A helix-borne tryptophan, with acidic neighbours and a β-strand close by, marked the site on the target, an SMI1/KNR4 family protein from Cyanobacteriota. The binder was a 119-residue nanobody (VHH). All structures and binding effects were computed, and none was measured.

Target sequence: MQKTDITSFPVPDRVQDDWQFAEVWIEPMLSPPYILLLLGEESGSCRIFDPAKNYTVIFASSTYDEAQHWLLEDEYEPLEGRLSASELQ

Starting nanobody: EVQLVESGGGVVQPGGSLRLSCAASGFTISDHNMYWYRQAAGIERELIASISDGGYTGYVDSVKGRFTISRDNSENTMYLQMNSLRAEDTGLYYCAAFDPKRRGAPIYWGQGTLVTVSS

The predicted pose of the binder on its target:
Amino acid sequence: MQKTDITSFPVPDRVQDDWQFAEVWIEPMLSPPYILLLLGEESGSCRIFDPAKNYTVIFASSTYDEAQHWLLEDEYEPLEGRLSASELQ
Amino acid sequence: EVQLVESGGGVVQPGGSLRLSCAASGFTISDHNMYWYRQAAGIERELIASISDGGYTGYVDSVKGRFTISRDNSENTMYLQMNSLRAEDTGLYYCAAFDPKRRGAPIYWGQGTLVTVSS
């Protein structure tokens, strides 16, 4: 029975929600700051969502390095902890 | 008035090619990230390719290697070269533009151009 559809779980010809991690990226020079969300998938693929635009997906790539480059080019920084308002100018 | 107008859609056979254009008016694309989305029947609109104002690109896996997004800032136009087309590429193709650095700015959408891949 184990050879049924679970082990033959289809190689998707469609998008799957098999994420591995999420990151919050911020463009801190804006007032208030602009926030984007990055999701990394098990395959290494990444998607970037824009919460202020109804979570529209605005970037997709096969690797994290590509997604990171896209964000850095637009001067986004990853958040690793709390960023207090007094540290923003 | 901001407008994005797609063109170049049509009917092609599997394995064929099409080049879509997205002409912008009311703003200059040079300062904007630009995007192609597609919508197949019964499916929500999905991002397929992005290009930054500096020309950096990203693709979903299903089109990577077959589709190429590009921009010509002097023509105020973005393009999508679609090669090795498959039946599953059939759908409405929308271009979009927005400034992700402005919280209140809307996403500007084109009206879509239809691509049909059928034998």

Numbering ran sequentially along each chain rather than by an antibody scheme. All mutations were in the binder, and each variant was compared with the current lead, initially the starting nanobody.

Step 1 set G to V at position 58, in CDR2, against the current lead, and the lead held a large advantage in predicted binding. The glycine had just brushed target F59 and A60, and the variant could not be placed with confidence. There was probably too little room beside the target strand for a branched side chain.

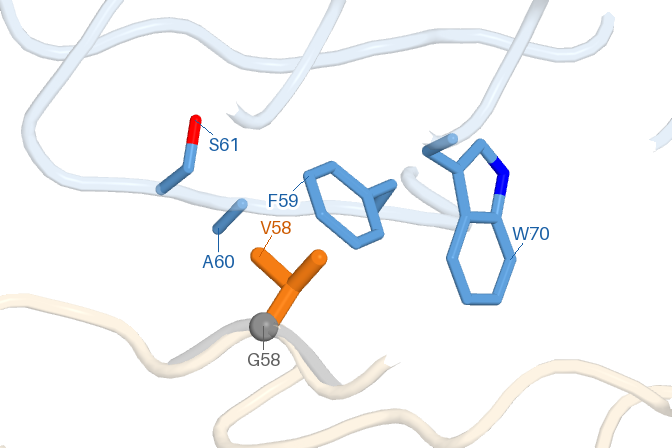
G to V at position 58, overlaid on the earlier pose near target F59, A60 and W70, with the old side chain gray, the new one orange and target residues blue. Dashes in these pictures mark polar contacts in a single prediction; the discussion ignores those that don't recur across predictions.

Step 2 combined S to I at position 50 (CDR2) with P to I at position 100 (CDR3); of the two designs, the current lead was the better predicted binder. Binder S50 had hydrogen-bonded to the backbone of target I58 and rested against F59, while the P100 backbone bonded to target Y76. The variant had no reliable pose, and neither mutation could be singled out.

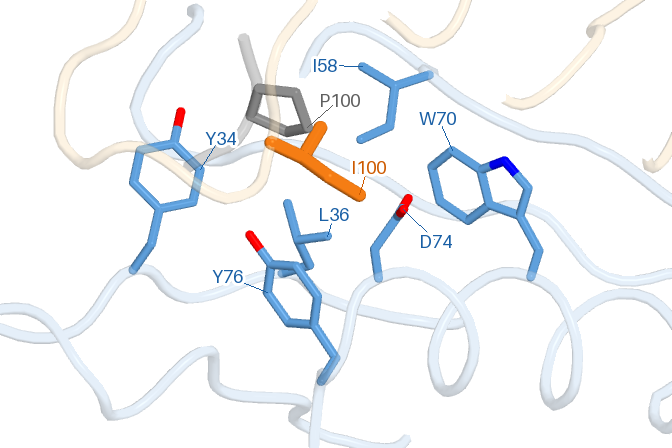
P to I at position 100, with target Y34, I58, D74 and Y76.

In step 3, the variant with R to S at position 103 looked like a worse binder than the current lead in the model. This CDR3 arginine had lain against target P32 and Y34 and hydrogen-bonded to the P33 backbone. The new pose was uncertain, but serine was presumably too short to cover that patch.

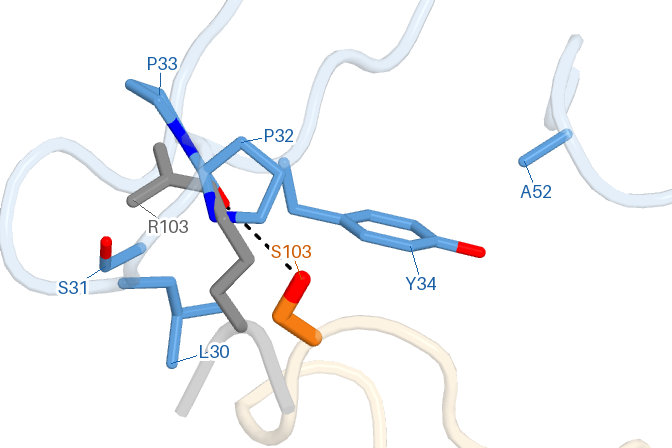
R to S at position 103, with target P32, P33 and Y34.

Step 4, G to K at position 58 with R to F at position 102, was predicted to reduce affinity sharply. In the current lead, G58 lay close to target F59 and A60, and the backbone of CDR3 R102 bonded to target K53. No dependable pose emerged. Crowding at position 58 would fit step 1, although the phenylalanine may have contributed.

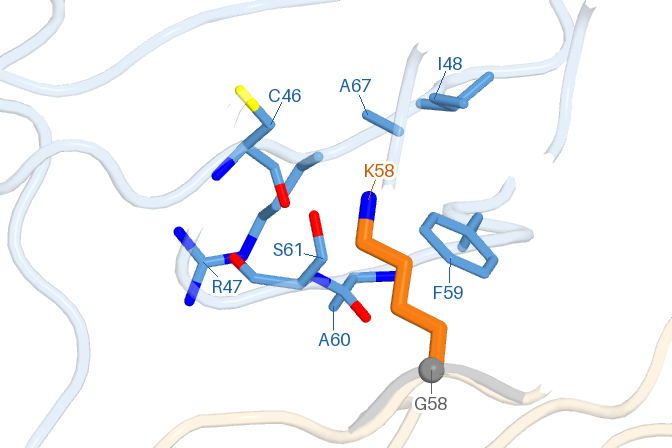
G to K at position 58, overlaid on the earlier pose near target F59, A60 and S61.

In step 5, P to I at position 100 alone pushed predicted binding steeply downward. The proline's backbone had bonded to target Y76, and the bulkier isoleucine, which left the pose unresolved, may have disturbed the loop. The milder loss in step 2 suggested that isoleucine at position 50 had partly compensated there.

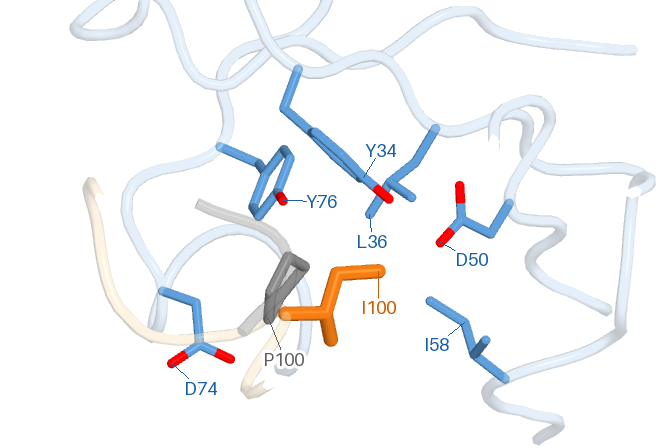
P to I at position 100, with target Y34, D50, I58 and Y76.

Step 6 weighed G to K at position 58 plus A to Q at position 105 against the current lead, and predicted binding heavily favored the lead. The backbone of CDR3 A105 had bonded to target K53; the variant's contacts could not be assigned. The glutamine's share was unknown, but a large loss again accompanied a side chain at position 58.

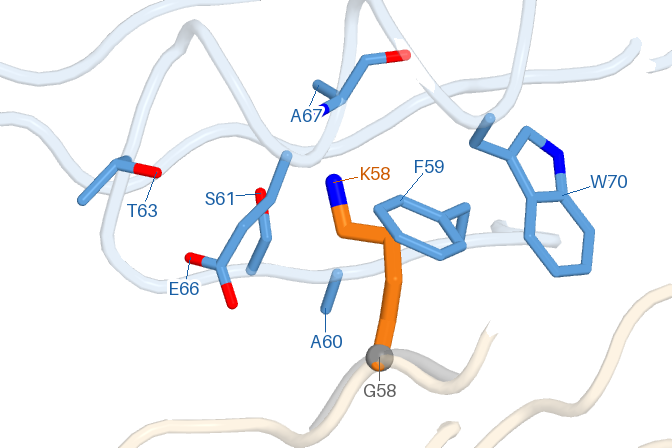
G to K at position 58, overlaid on the earlier pose near target F59, A60, E66 and W70.

Step 7 paired S to F at position 52 with F to L at position 98, and the better modelled binder was the current lead. CDR2 S52 had grazed target W70 and E73, while CDR3 F98 sat against target K53 and I58. Either crowding at the helix or thinner packing on the strand was plausible, and no trustworthy pose distinguished them.

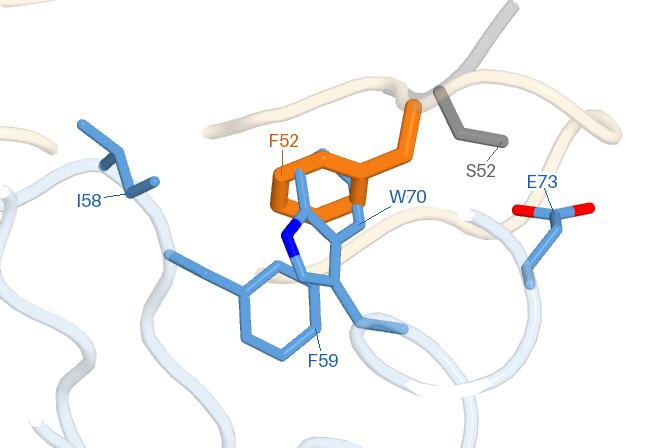
S to F at position 52, overlaid on the earlier pose near target W70 and E73.

In step 8, the variant with I to L at position 51 looked, by prediction, far weaker than the current lead. This CDR2 residue had made no persistent contact with the target, and the variant could not be placed, so contacts did not explain the loss. The isoleucine's shape may have supported the loop from within.

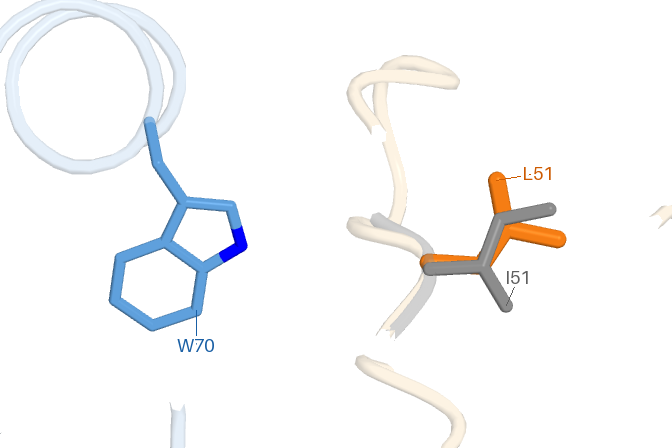
I to L at position 51, with target W70.

Step 9, I to W at position 107, was predicted to reduce affinity greatly. The CDR3 isoleucine had nestled against target K53 and T56. The variant's pose was unreliable, but a large, rigid indole probably fitted poorly on this polar patch.

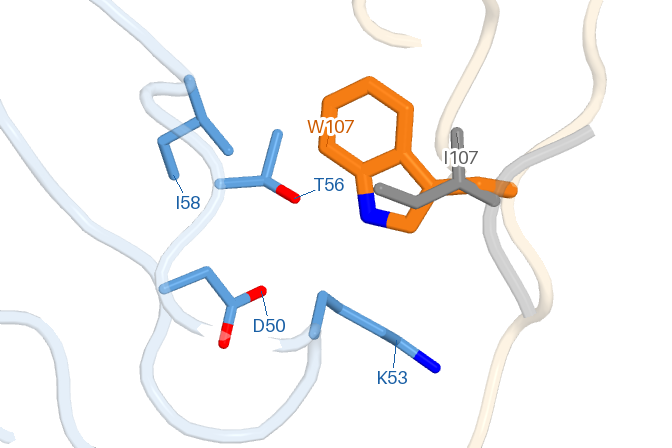
I to W at position 107, with target D50, K53, T56 and I58.

In step 10, S to G at position 50 drove computed binding far down. Glycine lacked the hydroxyl that had bonded to the backbone of target I58, and offered no side chain to meet target F59. Those losses, perhaps with added flexibility, could account for the absence of a convincing pose.

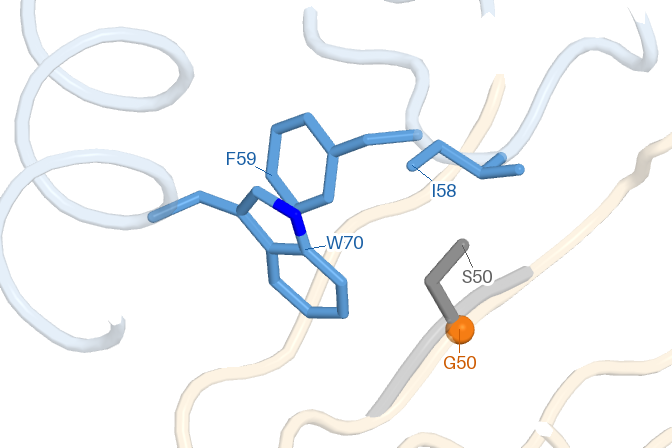
S to G at position 50, overlaid on the earlier pose near target I58, F59 and W70.

Step 11 compared Y to E at position 35 plus I to V at position 51 with the current lead, which kept a wide predicted advantage. CDR1 Y35 had covered target I58, a nonpolar surface ill suited to a carboxylate. However, position 51 had already proved sensitive and the pose was uncertain, so either mutation could have been responsible.

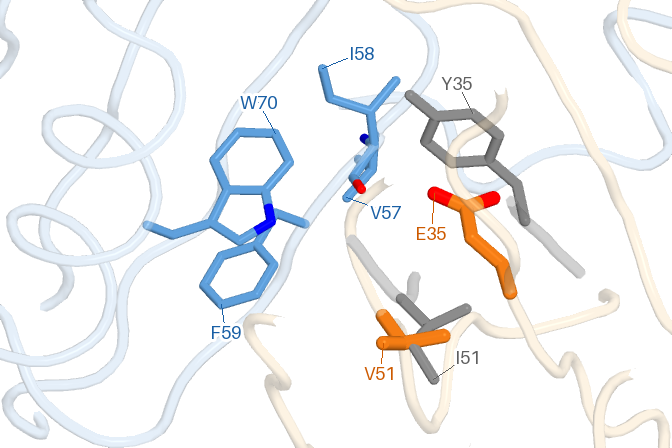
Y to E at position 35 and I to V at position 51, with target V57, I58, F59 and W70.

Step 12 introduced G to N at position 54, and neither the variant nor the current lead was the better predicted binder. The CDR2 glycine had no lasting target contact, and asparagine only skimmed target E73, apparently adding little. The glycine was kept.

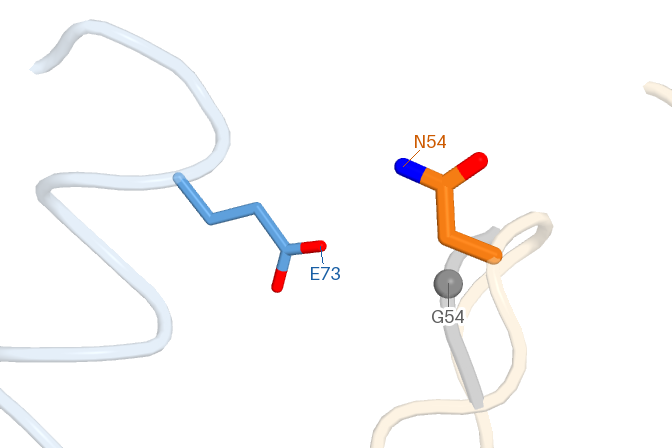
G to N at position 54, with target E73.

In step 13, the variant with P to T at position 100 looked like a better binder in the model, and it became the current lead. The proline's backbone bond to target Y76 gave way to a glancing contact with target D74, which did not explain the gain. Threonine, with its free backbone NH and small polar side chain, may have let CDR3 settle in a way that neither proline nor isoleucine allowed.

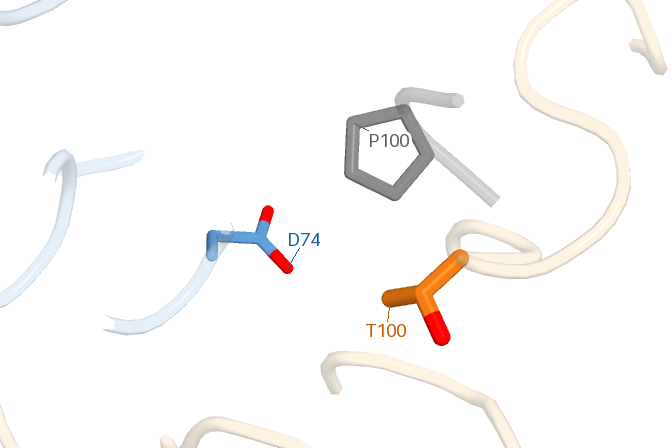
P to T at position 100 near target D74, with the old binder overlaid on the new pose.

Step 14, Y to K at position 56, was predicted to reduce affinity severely relative to the new lead. The CDR2 tyrosine had packed among target F59, E66, H69 and W70 and hydrogen-bonded to the E66 backbone. Lysine gave no credible pose, suggesting that a positive charge could not replace the ring even beside an acidic helix.

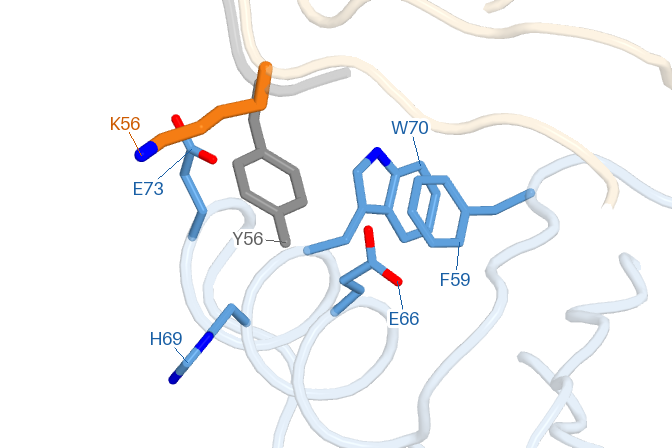
Y to K at position 56, with target F59, E66, H69 and W70.

In step 15, N to T at position 33 pushed expected binding downward. The CDR1 asparagine had leaned on target W70, whereas threonine held no steady contact and the pose shifted. A close approach of like charges, binder D53 and target D74, also disappeared, but any relief was evidently insufficient.

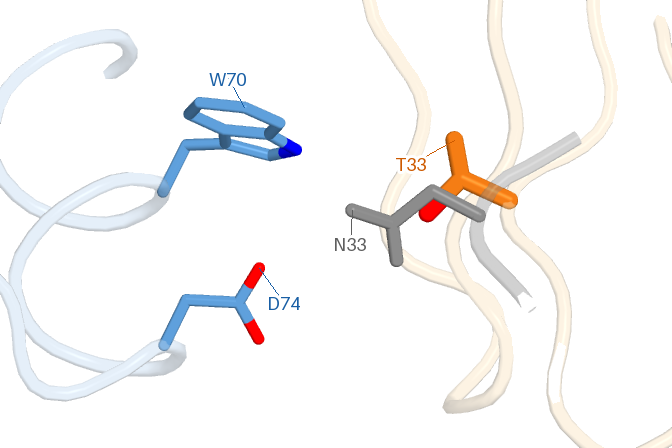
N to T at position 33, with target W70 and D74.

Step 16 set Y to H at position 56 against the current lead, and the predicted advantage went to the lead. Histidine still met target H69 and W70 but lost F59 and E66, including the backbone hydrogen bond. The loss was milder than with lysine, consistent with a smaller ring doing part of the tyrosine's work.

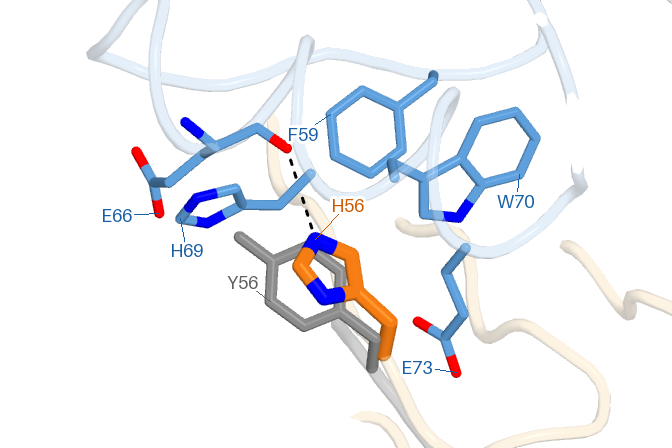
Y to H at position 56, with target F59, E66, H69 and W70.

Step 17 joined G to R at position 54 with R to Y at position 103; the better predicted binder was the variant, and both mutations were carried forward. Binder R54 reached target E73, bringing a positive side chain to the acidic helix, and binder D53 no longer lay close to target D74.

In the preceding lead, R103 had contacted target E27, L30, Y34 and Y76, with hydrogen bonds to K53, D74 and Y76 and a salt bridge to D74. Y103 instead lay against target P32, P33, Y34 and A52 and bonded to the P33 backbone. An aromatic ring plausibly suited these prolines, but the gain could not be assigned to either mutation alone.

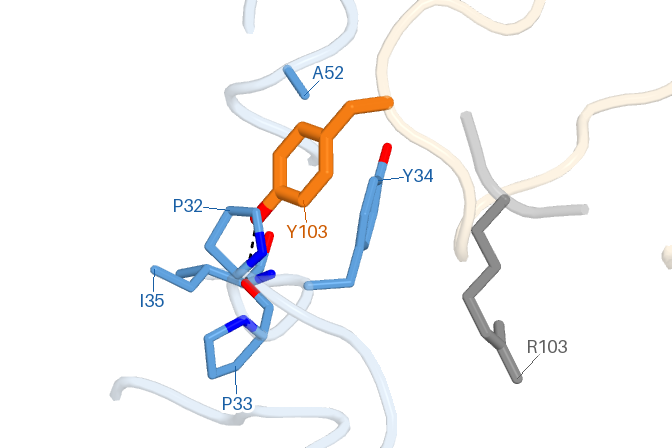
R to Y at position 103 near target P32, P33, Y34 and A52, with the old binder overlaid on the new pose.

In step 18, the reversion T to P at position 100 looked weaker than the current lead in modelled binding. The threonine's backbone had by then bonded to target Y34, whereas proline only brushed target L30, D74 and Y76. Binder A105 gained a backbone bond to target K53, but binder D53 again approached target D74. Threonine was retained, in agreement with step 13.

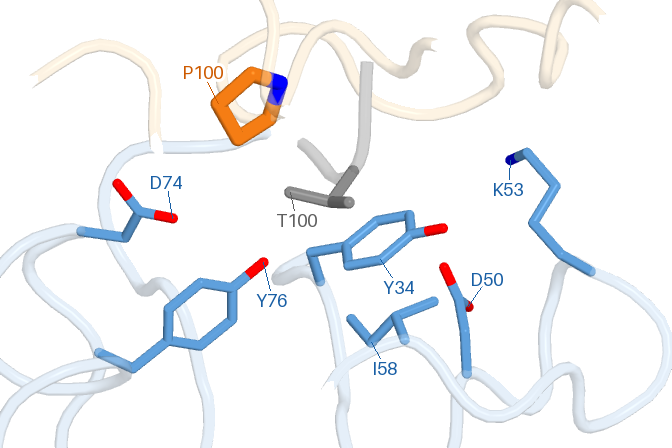
T to P at position 100, with target Y34, K53, D74 and Y76.

Step 19, I to D at position 107, was predicted to enhance affinity over the current lead and was kept. Aspartate preserved the packing against target K53 and added a salt bridge to it. Together with the tryptophan result, this suggested that complementary charge served the position better than nonpolar bulk.

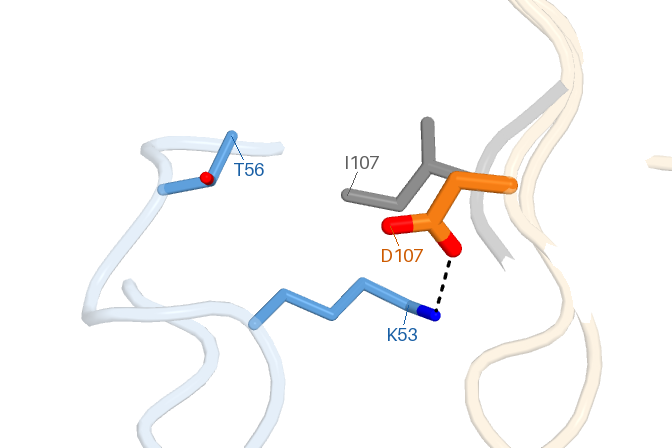
I to D at position 107, with target K53 and T56.

The best design overall came from step 19 and was predicted to bind far better than the start, with a confidently modelled interface. It carried G to R at position 54, P to T at position 100, R to Y at position 103 and I to D at position 107.

Final nanobody: EVQLVESGGGVVQPGGSLRLSCAASGFTISDHNMYWYRQAAGIERELIASISDRGYTGYVDSVKGRFTISRDNSENTMYLQMNSLRAEDTGLYYCAAFDTKRYGAPDYWGQGTLVTVSS

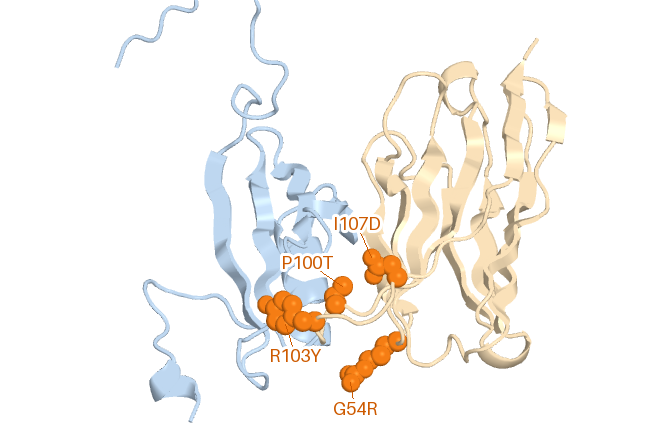
The final complex, with the target pale blue, the binder pale orange and side chains that differ from the start as orange spheres.

Along the target strand from T56 to A60, the predictions favored a close fit, with glycine at binder position 58, a hydrogen-bonding serine rather than glycine at 50, and aromatic Y35 and F98 over target I58, although these rings were changed only in double mutants. Binder Y37, L47 and Y59 also lined the strand, and D61 and K64 made polar contacts nearby, but none was varied. At the helix bearing target W70, the preferred binder residues were tyrosine at 56 and asparagine at 33.

In CDR3, the predictions favored threonine at 100 and an acidic side chain at 107, facing target K53. Tyrosine at 103 on the target's prolines and arginine at 54 beside target E73 were favored as a pair. The changes to avoid were added bulk at 58, lysine or histidine at 56, threonine at 33, proline or isoleucine at 100, serine at 103 and tryptophan at 107. Even a conservative replacement of binder I51, which had no steady contact with the target, was predicted to be costly.